The target was a bacterial HEPN domain-containing protein.

Target sequence: MSITCQDLLNFAEDCSSRNDEVGYRNAISRAYYAAYHNVYPAMQGGPKDNHQGLIDYLKTDSWKGNEIYNKTDLIALGYMLQSLKDNRILSDYKLSHDMNETDARVAITTSKKVFEKITEMTKSKIA

Starting binder sequence: NRIHKDLAYILAFPDSARGKQLAADIVELIDSLGDDEFVEKYGKSDDFSEDDIKYLIKFVRKVVQ

Co-folded model of the target and the binder:
């Protein structure tokens, strides 16, 4: 039995719909993990089980002949994942930091854009 | 380079308030230097080629429209 990255993104939406800060914080956390698990299996190279390592790889080494995808797409993914990860750290570890509905909406929107970008990137290379 | 980092941020977040502000700042720089001079100045790094910069000029101008 297993779940998918889409299940994590759907749960992020459910968390946000609570309309309270703990809901927003969990939406941010799940939005990050949804995006991470969407991007990771699409990459041929990069470090395994190293979240920051994957982000750094996307920004720097992925487009130096290690992946078949367009350079600007890989760089954009790296920056999107970095933003999501930074906010996940705040939501999970900085309990006194204020987090609101806008923060959750931005994280969910960013995660959805990661899903869309991966779909477009893989469709053009598979076809 | 700060300009290269800003360009990468705009690629990732073209619809954000910060992305739009950075794009506006960079378009102002491009208009001041001229396209060819901007390409030559910022297209010689390992991270961004001249072709990358030519693409990015078009991209950032579209962001500020």
């Amino acid at each position: 039995m297993s779940i998918t990255c889409q299940d994590l993104l759907n749960f992020a939406e459910d968390c946000s719909s609570r309309n309270d800060e703990v809901g927003y914080r969990n939406a941010i956390s799940r939005a990050y993990y949804a995006a991470y698990h969407n991007v990771y299996p699409a990459m041929q190279g990069g470090p395994k089980d190293n979240h920051q390592g994957l982000i750094d790889y996307l920004k720097t080494d992925s487009w130096k002949g290690n992946e078949i995808y367009n350079k600007t797409d890989l760089i954009a993914l790296g920056y999107m994942l970095q933003s999501l990860k930074d906010n996940r750290i705040l939501s999970d570890y900085k309990l006194s930091h204020d987090m609101n509905e806008t923060d959750a909406r931005v994280a969910i929107t960013t995660s959805k854009k990661v899903f869309e970008k991966i779909t477009e990137m893989t469709k053009s290379k598979i076809a | 380079n700060r300009i290269h980092k800003d360009l990468a941020y705009i690629l990732a977040f073209p619809d954000s308030a910060r992305g739009k502000q950075l794009a506006a700042d960079i378009v102002e720089l491009i208009d001041s230097l001229g396209d060819d001079e901007f390409v030559e100045k910022y297209g010689k790094s390992d991270d961004f080629s001249e072709d990358d910069i030519k693409y990015l000029i078009k991209f950032v101008r579209k962001v500020v429209q």

All structures and binding effects described here were predicted by computation, and none should be taken as an experimental finding.

## Lys5Val

Predicted binding with Lys5Val held about level with the starting design, which served as the reference. Lys5, in the binder's first helix, only grazed target Tyr79, and valine did the same. With so little contact, there seemed little to gain or lose, and the mutation was not kept.

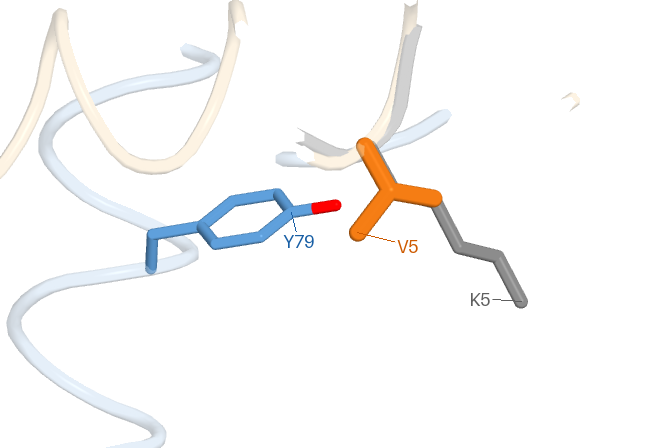
Lys5Val is shown beside target Tyr79, with the old side chain gray, the new one orange and the target residue blue. In every panel, a dashed line is a polar contact in that particular model; a bond that most other predictions lack is treated as absent in the text.

## Ala12Leu

Ala12Leu was worth a look, because it severely impaired predicted binding. Ala12, also in the first helix, rested its methyl group against target Ala76 and Tyr79. With leucine, the binder could not be placed reliably, which suggested too little room for a larger side chain. Alanine stayed.

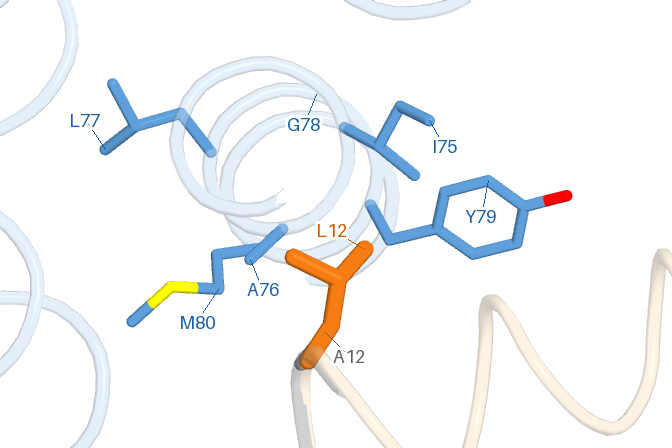
Ala12Leu is laid onto the reference pose, beside target residues Ile75 through Met80.

## Asp47Arg

I'd call Asp47Arg a predicted winner for binding the target. Asp47, in a binder loop, lay against target Trp63 and made a backbone hydrogen bond to target Lys71. Arginine preserved these contacts and added a hydrogen bond to target Tyr79, probably because its long side chain could reach where aspartate could not. This variant became the reference.

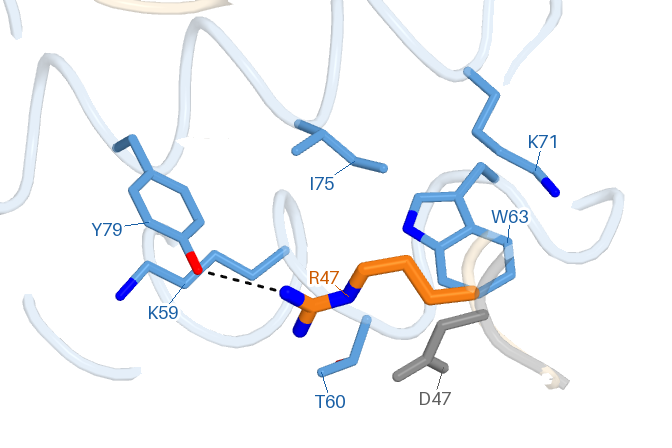
Asp47Arg is shown among target residues including Trp63, Lys71 and Tyr79.

## Leu11Ile and Arg47Thr

Modelled binding with Leu11Ile and Arg47Thr stayed about the same. In the first helix, Leu11 touched target Thr72, while isoleucine also reached target Ile75 and Ala76. Thr47 retained the contacts with target Trp63 and Lys71 but lost the hydrogen bond to Tyr79. A gain may have offset a loss, though neither mutation was tested alone. Neither was carried forward.

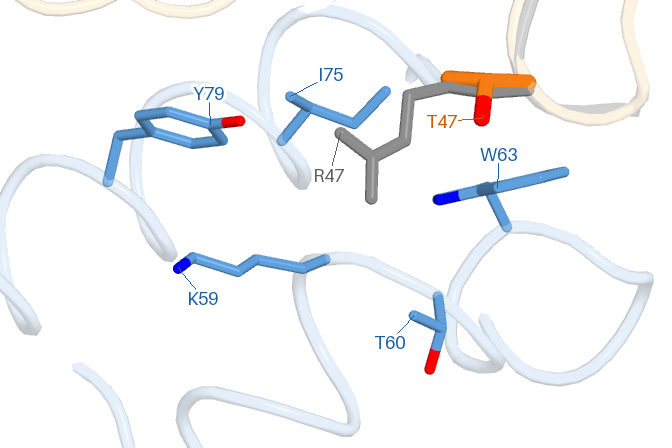
Arg47Thr is shown with target Lys59, Thr60, Trp63, Ile75 and Tyr79.

## Ala12Thr

Ala12Thr deserved attention, because it sharply weakened computed binding and left no dependable model of the complex. Threonine is only modestly larger than alanine, but it branches close to the backbone and carries a hydroxyl. Either feature could have suited the spot against target Ala76 and Tyr79 poorly. The reference was unchanged.

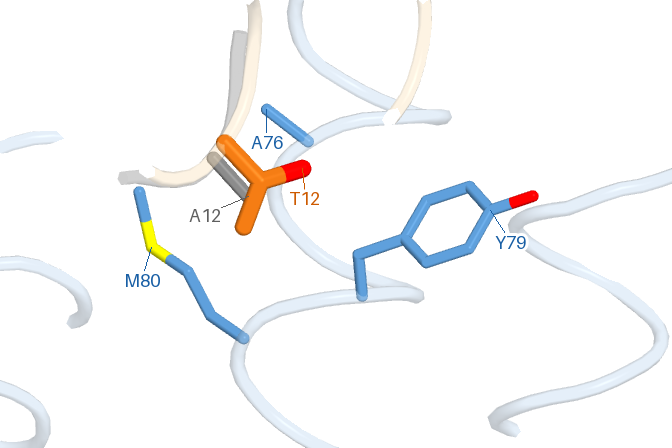
Ala12Thr is shown with target Ala76, Tyr79 and Met80.

## Ser49Asp

I'd call Ser49Asp neutral for predicted binding. Ser49, in the binder loop, just brushed target Lys71, as did aspartate. A negative charge near a lysine can look attractive, but no salt bridge appeared, and the mutation was set aside.

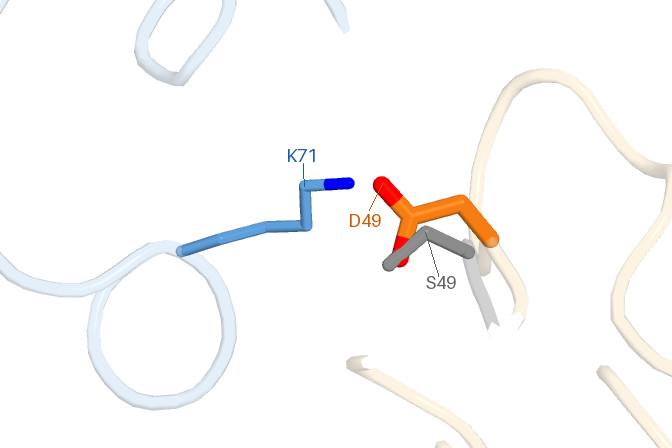
Ser49Asp is shown beside target Lys71.

## Ala12Arg

Predicted binding with Ala12Arg worsened greatly, and the binder's placement became uncertain. Arginine is long and charged, and it probably could not fit where alanine had nestled against target Ala76 and Tyr79. The reference kept Ala12.

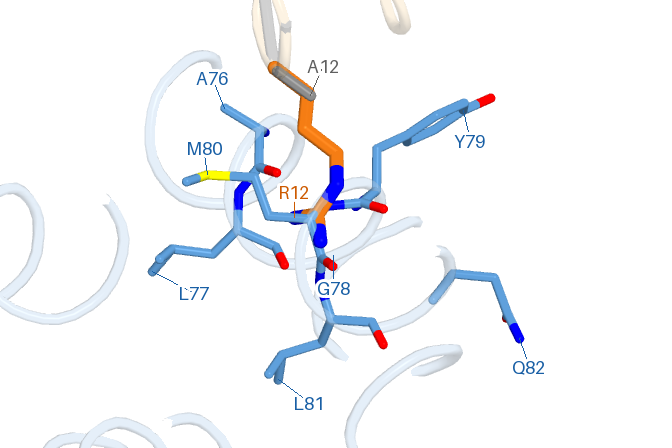
Ala12Arg is overlaid on the reference pose, with target residues Ala76 through Gln82.

## Ser49Asn

Ser49Asn merited a look, because it improved modelled binding. Like serine, asparagine hardly met target Lys71, so its own contacts did not explain the result. Nearby, however, binder Asp46 gained contact with target Trp63 and a backbone hydrogen bond to target Lys71. Asparagine may have favored a loop shape that seated this neighbor better. The variant became the reference, carrying Arg47 and Asn49.

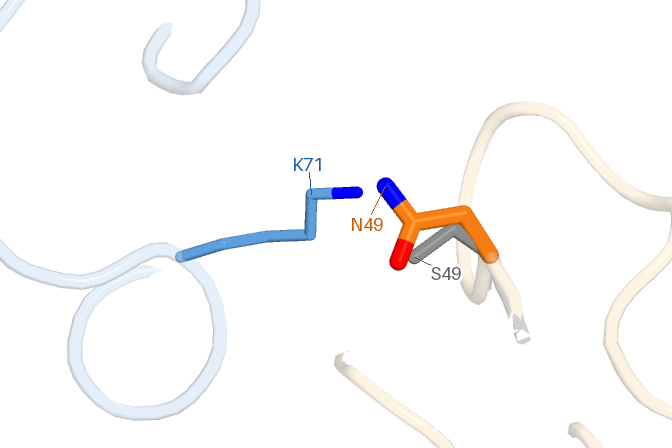
Ser49Asn is shown beside target Lys71.

## Tyr9Arg and Asp52Glu

I'd call Tyr9Arg with Asp52Glu a loser for predicted binding. In the first helix, Arg9 leaned on target Tyr79, which Tyr9 had only skimmed. In the fourth helix, Glu52 preserved aspartate's packing and salt bridge with target Lys71. Yet binder Arg47 lost contacts it had in the reference: a hydrogen bond to the backbone of target Lys59, and packing against Trp63 and Ile75. That disturbance may have outweighed the local gain, but it could not be assigned to either mutation. Both were dropped.

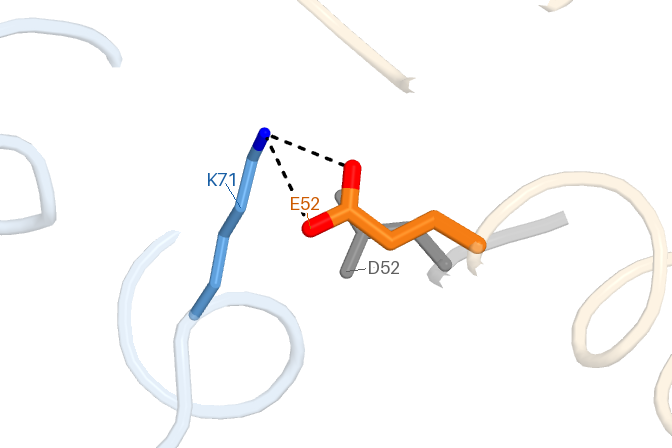
Asp52Glu is shown beside target Lys71.

## Leu11His

Computed binding with Leu11His worsened. Histidine stayed against target Thr72 and added a hydrogen bond to its backbone, while binder Arg47 lost its bond to the backbone of target Lys59. A polar group must give up water to enter an interface, so the new hydrogen bond may not have repaid its cost. Leucine was retained.

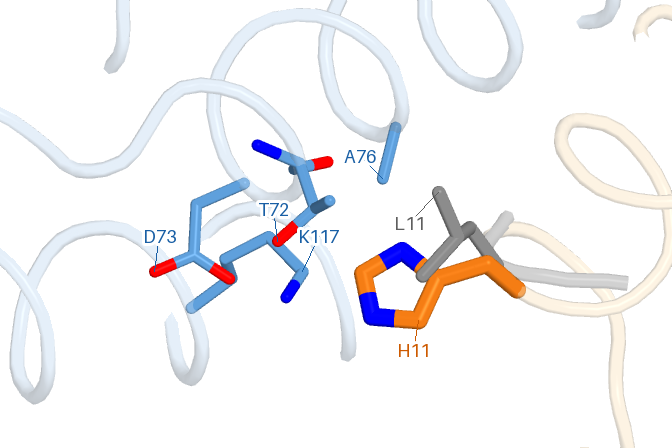
Leu11His is shown with target Thr72, Asp73, Ala76 and Lys117.

## Ala12Leu on the updated reference

Ala12Leu was worth a second look, because it again badly impaired predicted binding, now with Arg47 and Asn49 present. No trustworthy arrangement of the complex emerged. The revised loop apparently could not compensate for crowding at target Ala76 and Tyr79, and the reference stood.

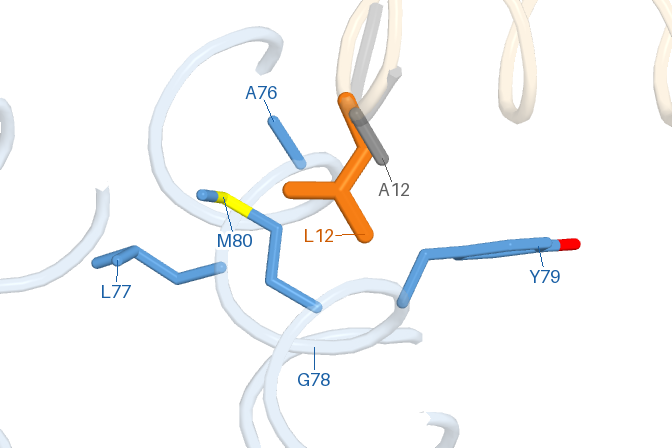
Ala12Leu is placed on the reference pose, beside target residues Ala76 through Met80.

## Arg47Asp

I'd count Arg47Asp, a return to the starting residue, as a predicted loss for binding. The backbone hydrogen bond to target Lys71 survived, but the bond to target Lys59 and the packing against Trp63 and Ile75 disappeared. Binder Asp46 also lost touch with target Trp63. Arginine thus seemed to support its neighbor as well as making its own contacts, and it stayed.

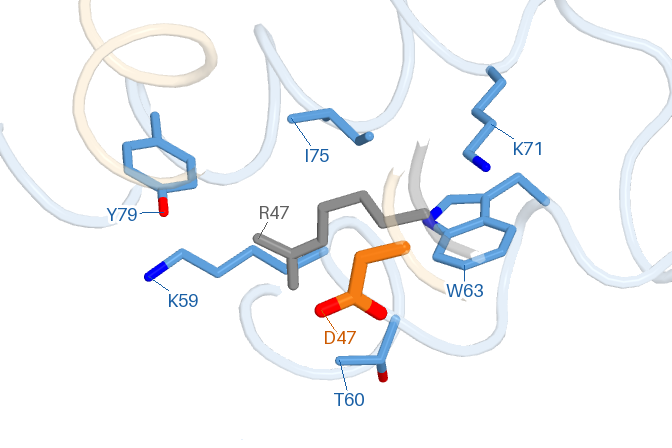
Arg47Asp is shown among target residues including Lys59, Trp63, Lys71 and Ile75.

## Lys5Glu and Asp46Glu

Modelled binding with Lys5Glu and Asp46Glu improved. Lys5 had no consistent target contact in the reference, whereas Glu5 hydrogen-bonded to target Tyr79. In the loop, Glu46 kept the contacts with target Trp63 and Lys71 and added packing and a salt bridge with target Lys64, plausibly through glutamate's extra reach. Binder Arg47 settled against target Tyr79 and let go of Lys59 and Ile75. The mutations' contributions could not be separated, and both entered the reference.

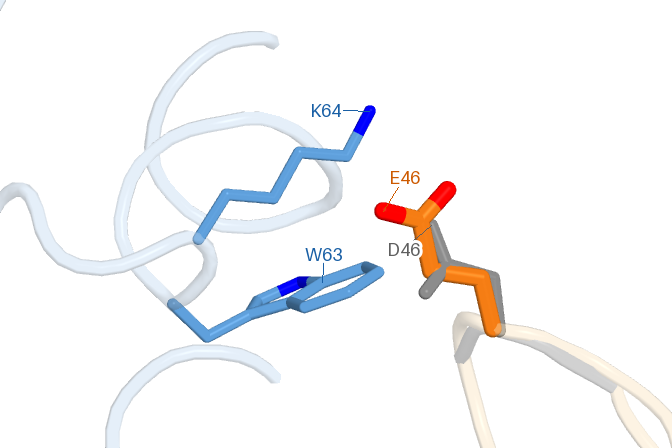
Asp46Glu is shown with target Trp63 and Lys64.

## Ala12Lys and Asp52Lys

Ala12Lys with Asp52Lys was worth examining, because it greatly reduced predicted binding and left the binder without a reliable position. Lys12 probably crowded target Ala76 and Tyr79, while Lys52 put a positive charge where aspartate had paired with target Lys71. Either could have done the damage, and neither was kept.

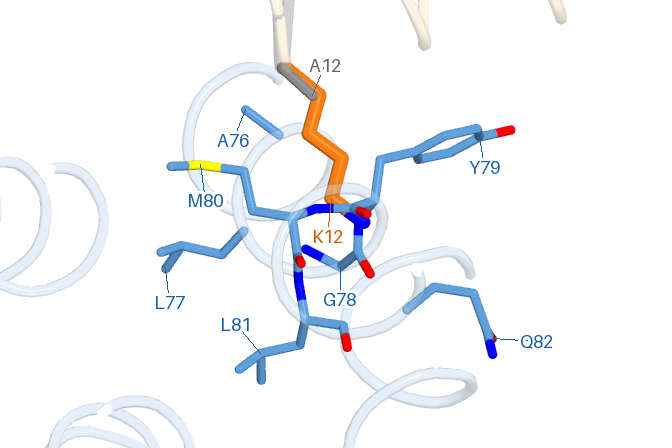
Ala12Lys is laid onto the reference pose, with target residues Ala76 through Gln82.

## Arg47Val and Asp52Lys

I'd call Arg47Val with Asp52Lys a heavy loser for computed binding. The complex was too uncertain to read contacts from, even with Ala12 intact. Valine's side chain could not supply arginine's hydrogen bond to target Tyr79, and Lys52 may have repelled target Lys71. The charge reversal was a reasonable suspect, but it was never tested alone. The reference remained as it was.

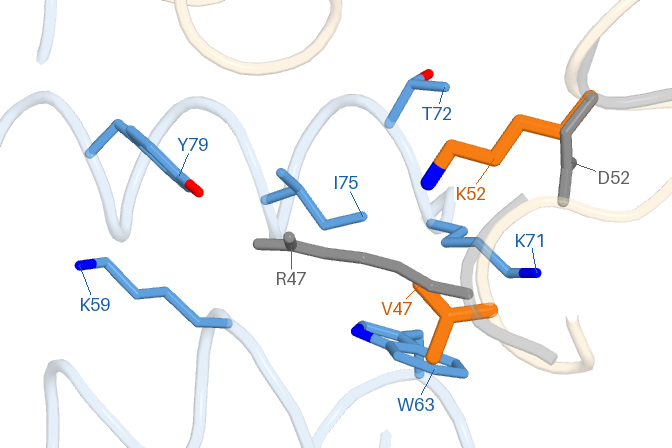
Arg47Val and Asp52Lys are overlaid on the reference pose, among target residues including Trp63, Lys71 and Tyr79.

## Glu5Asn and Arg47Ala

Predicted binding with Glu5Asn and Arg47Ala worsened. Asn5 still hydrogen-bonded to target Tyr79. Ala47 kept the contact with target Trp63 and the backbone bond to Lys71, but lost arginine's packing and hydrogen bond with Tyr79. This pointed toward binder position 47, although removing the charge at position 5 could also have mattered. Neither mutation was adopted.

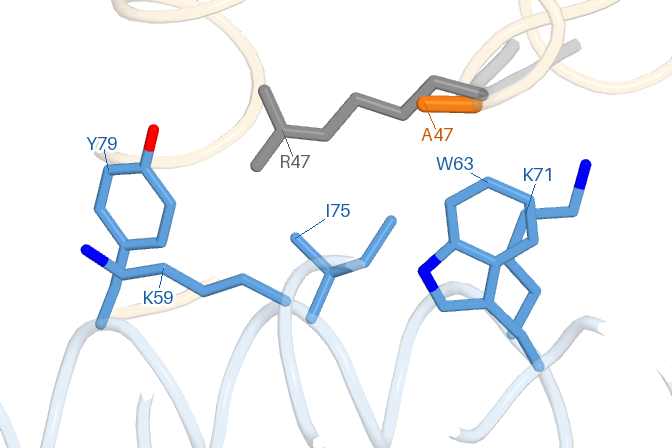
Arg47Ala is shown with target Lys59, Trp63, Lys71, Ile75 and Tyr79.

## The best design and what the predictions favored

The best design carried Lys5Glu, Asp46Glu, Asp47Arg and Ser49Asn. Its predicted binding was far better than the starting design's, and its interface was modelled with confidence.

Final binder sequence: NRIHEDLAYILAFPDSARGKQLAADIVELIDSLGDDEFVEKYGKSERFNEDDIKYLIKFVRKVVQ

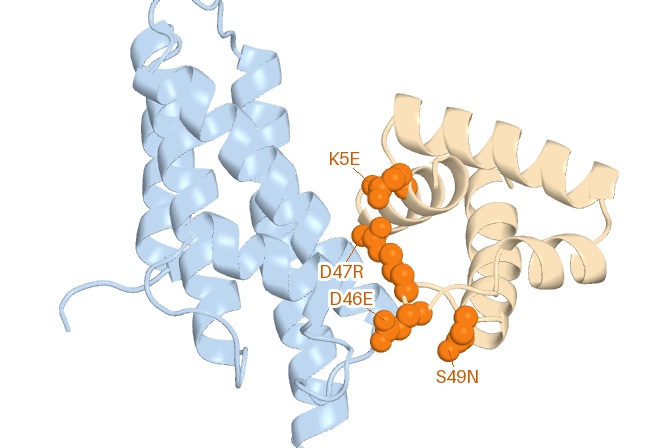
The whole final complex is shown with the target pale blue, the binder pale orange and the side chains that differ from the start as orange spheres.

The predictions favored a close, largely nonpolar fit along the binder's first helix. Ala12 against target Ala76 and Tyr79 appeared to need its small size, since every variant with a larger residue there fared far worse. Binder position 11 suited an aliphatic side chain against target Thr72, and Glu5 offered a hydrogen bond to target Tyr79. Other binder contacts were never varied: Ala8 met target Tyr79, Phe13 met Tyr79, Met80 and Ser83, Asp15 paired with Lys113, Phe48 met Ile75, and Tyr55 met Thr72.

In the binder loop, the favored combination was Glu46 reaching target Lys64, the long Arg47 spanning target Trp63 and Tyr79, and Asn49, which seemed to help indirectly. Asp52 in the fourth helix supplied an acidic partner for target Lys71. The predictions argued against bulk at binder position 12, histidine at 11 and aspartate at 47, and, less certainly because they came with other mutations, against alanine or valine at 47 and a positive charge at 52.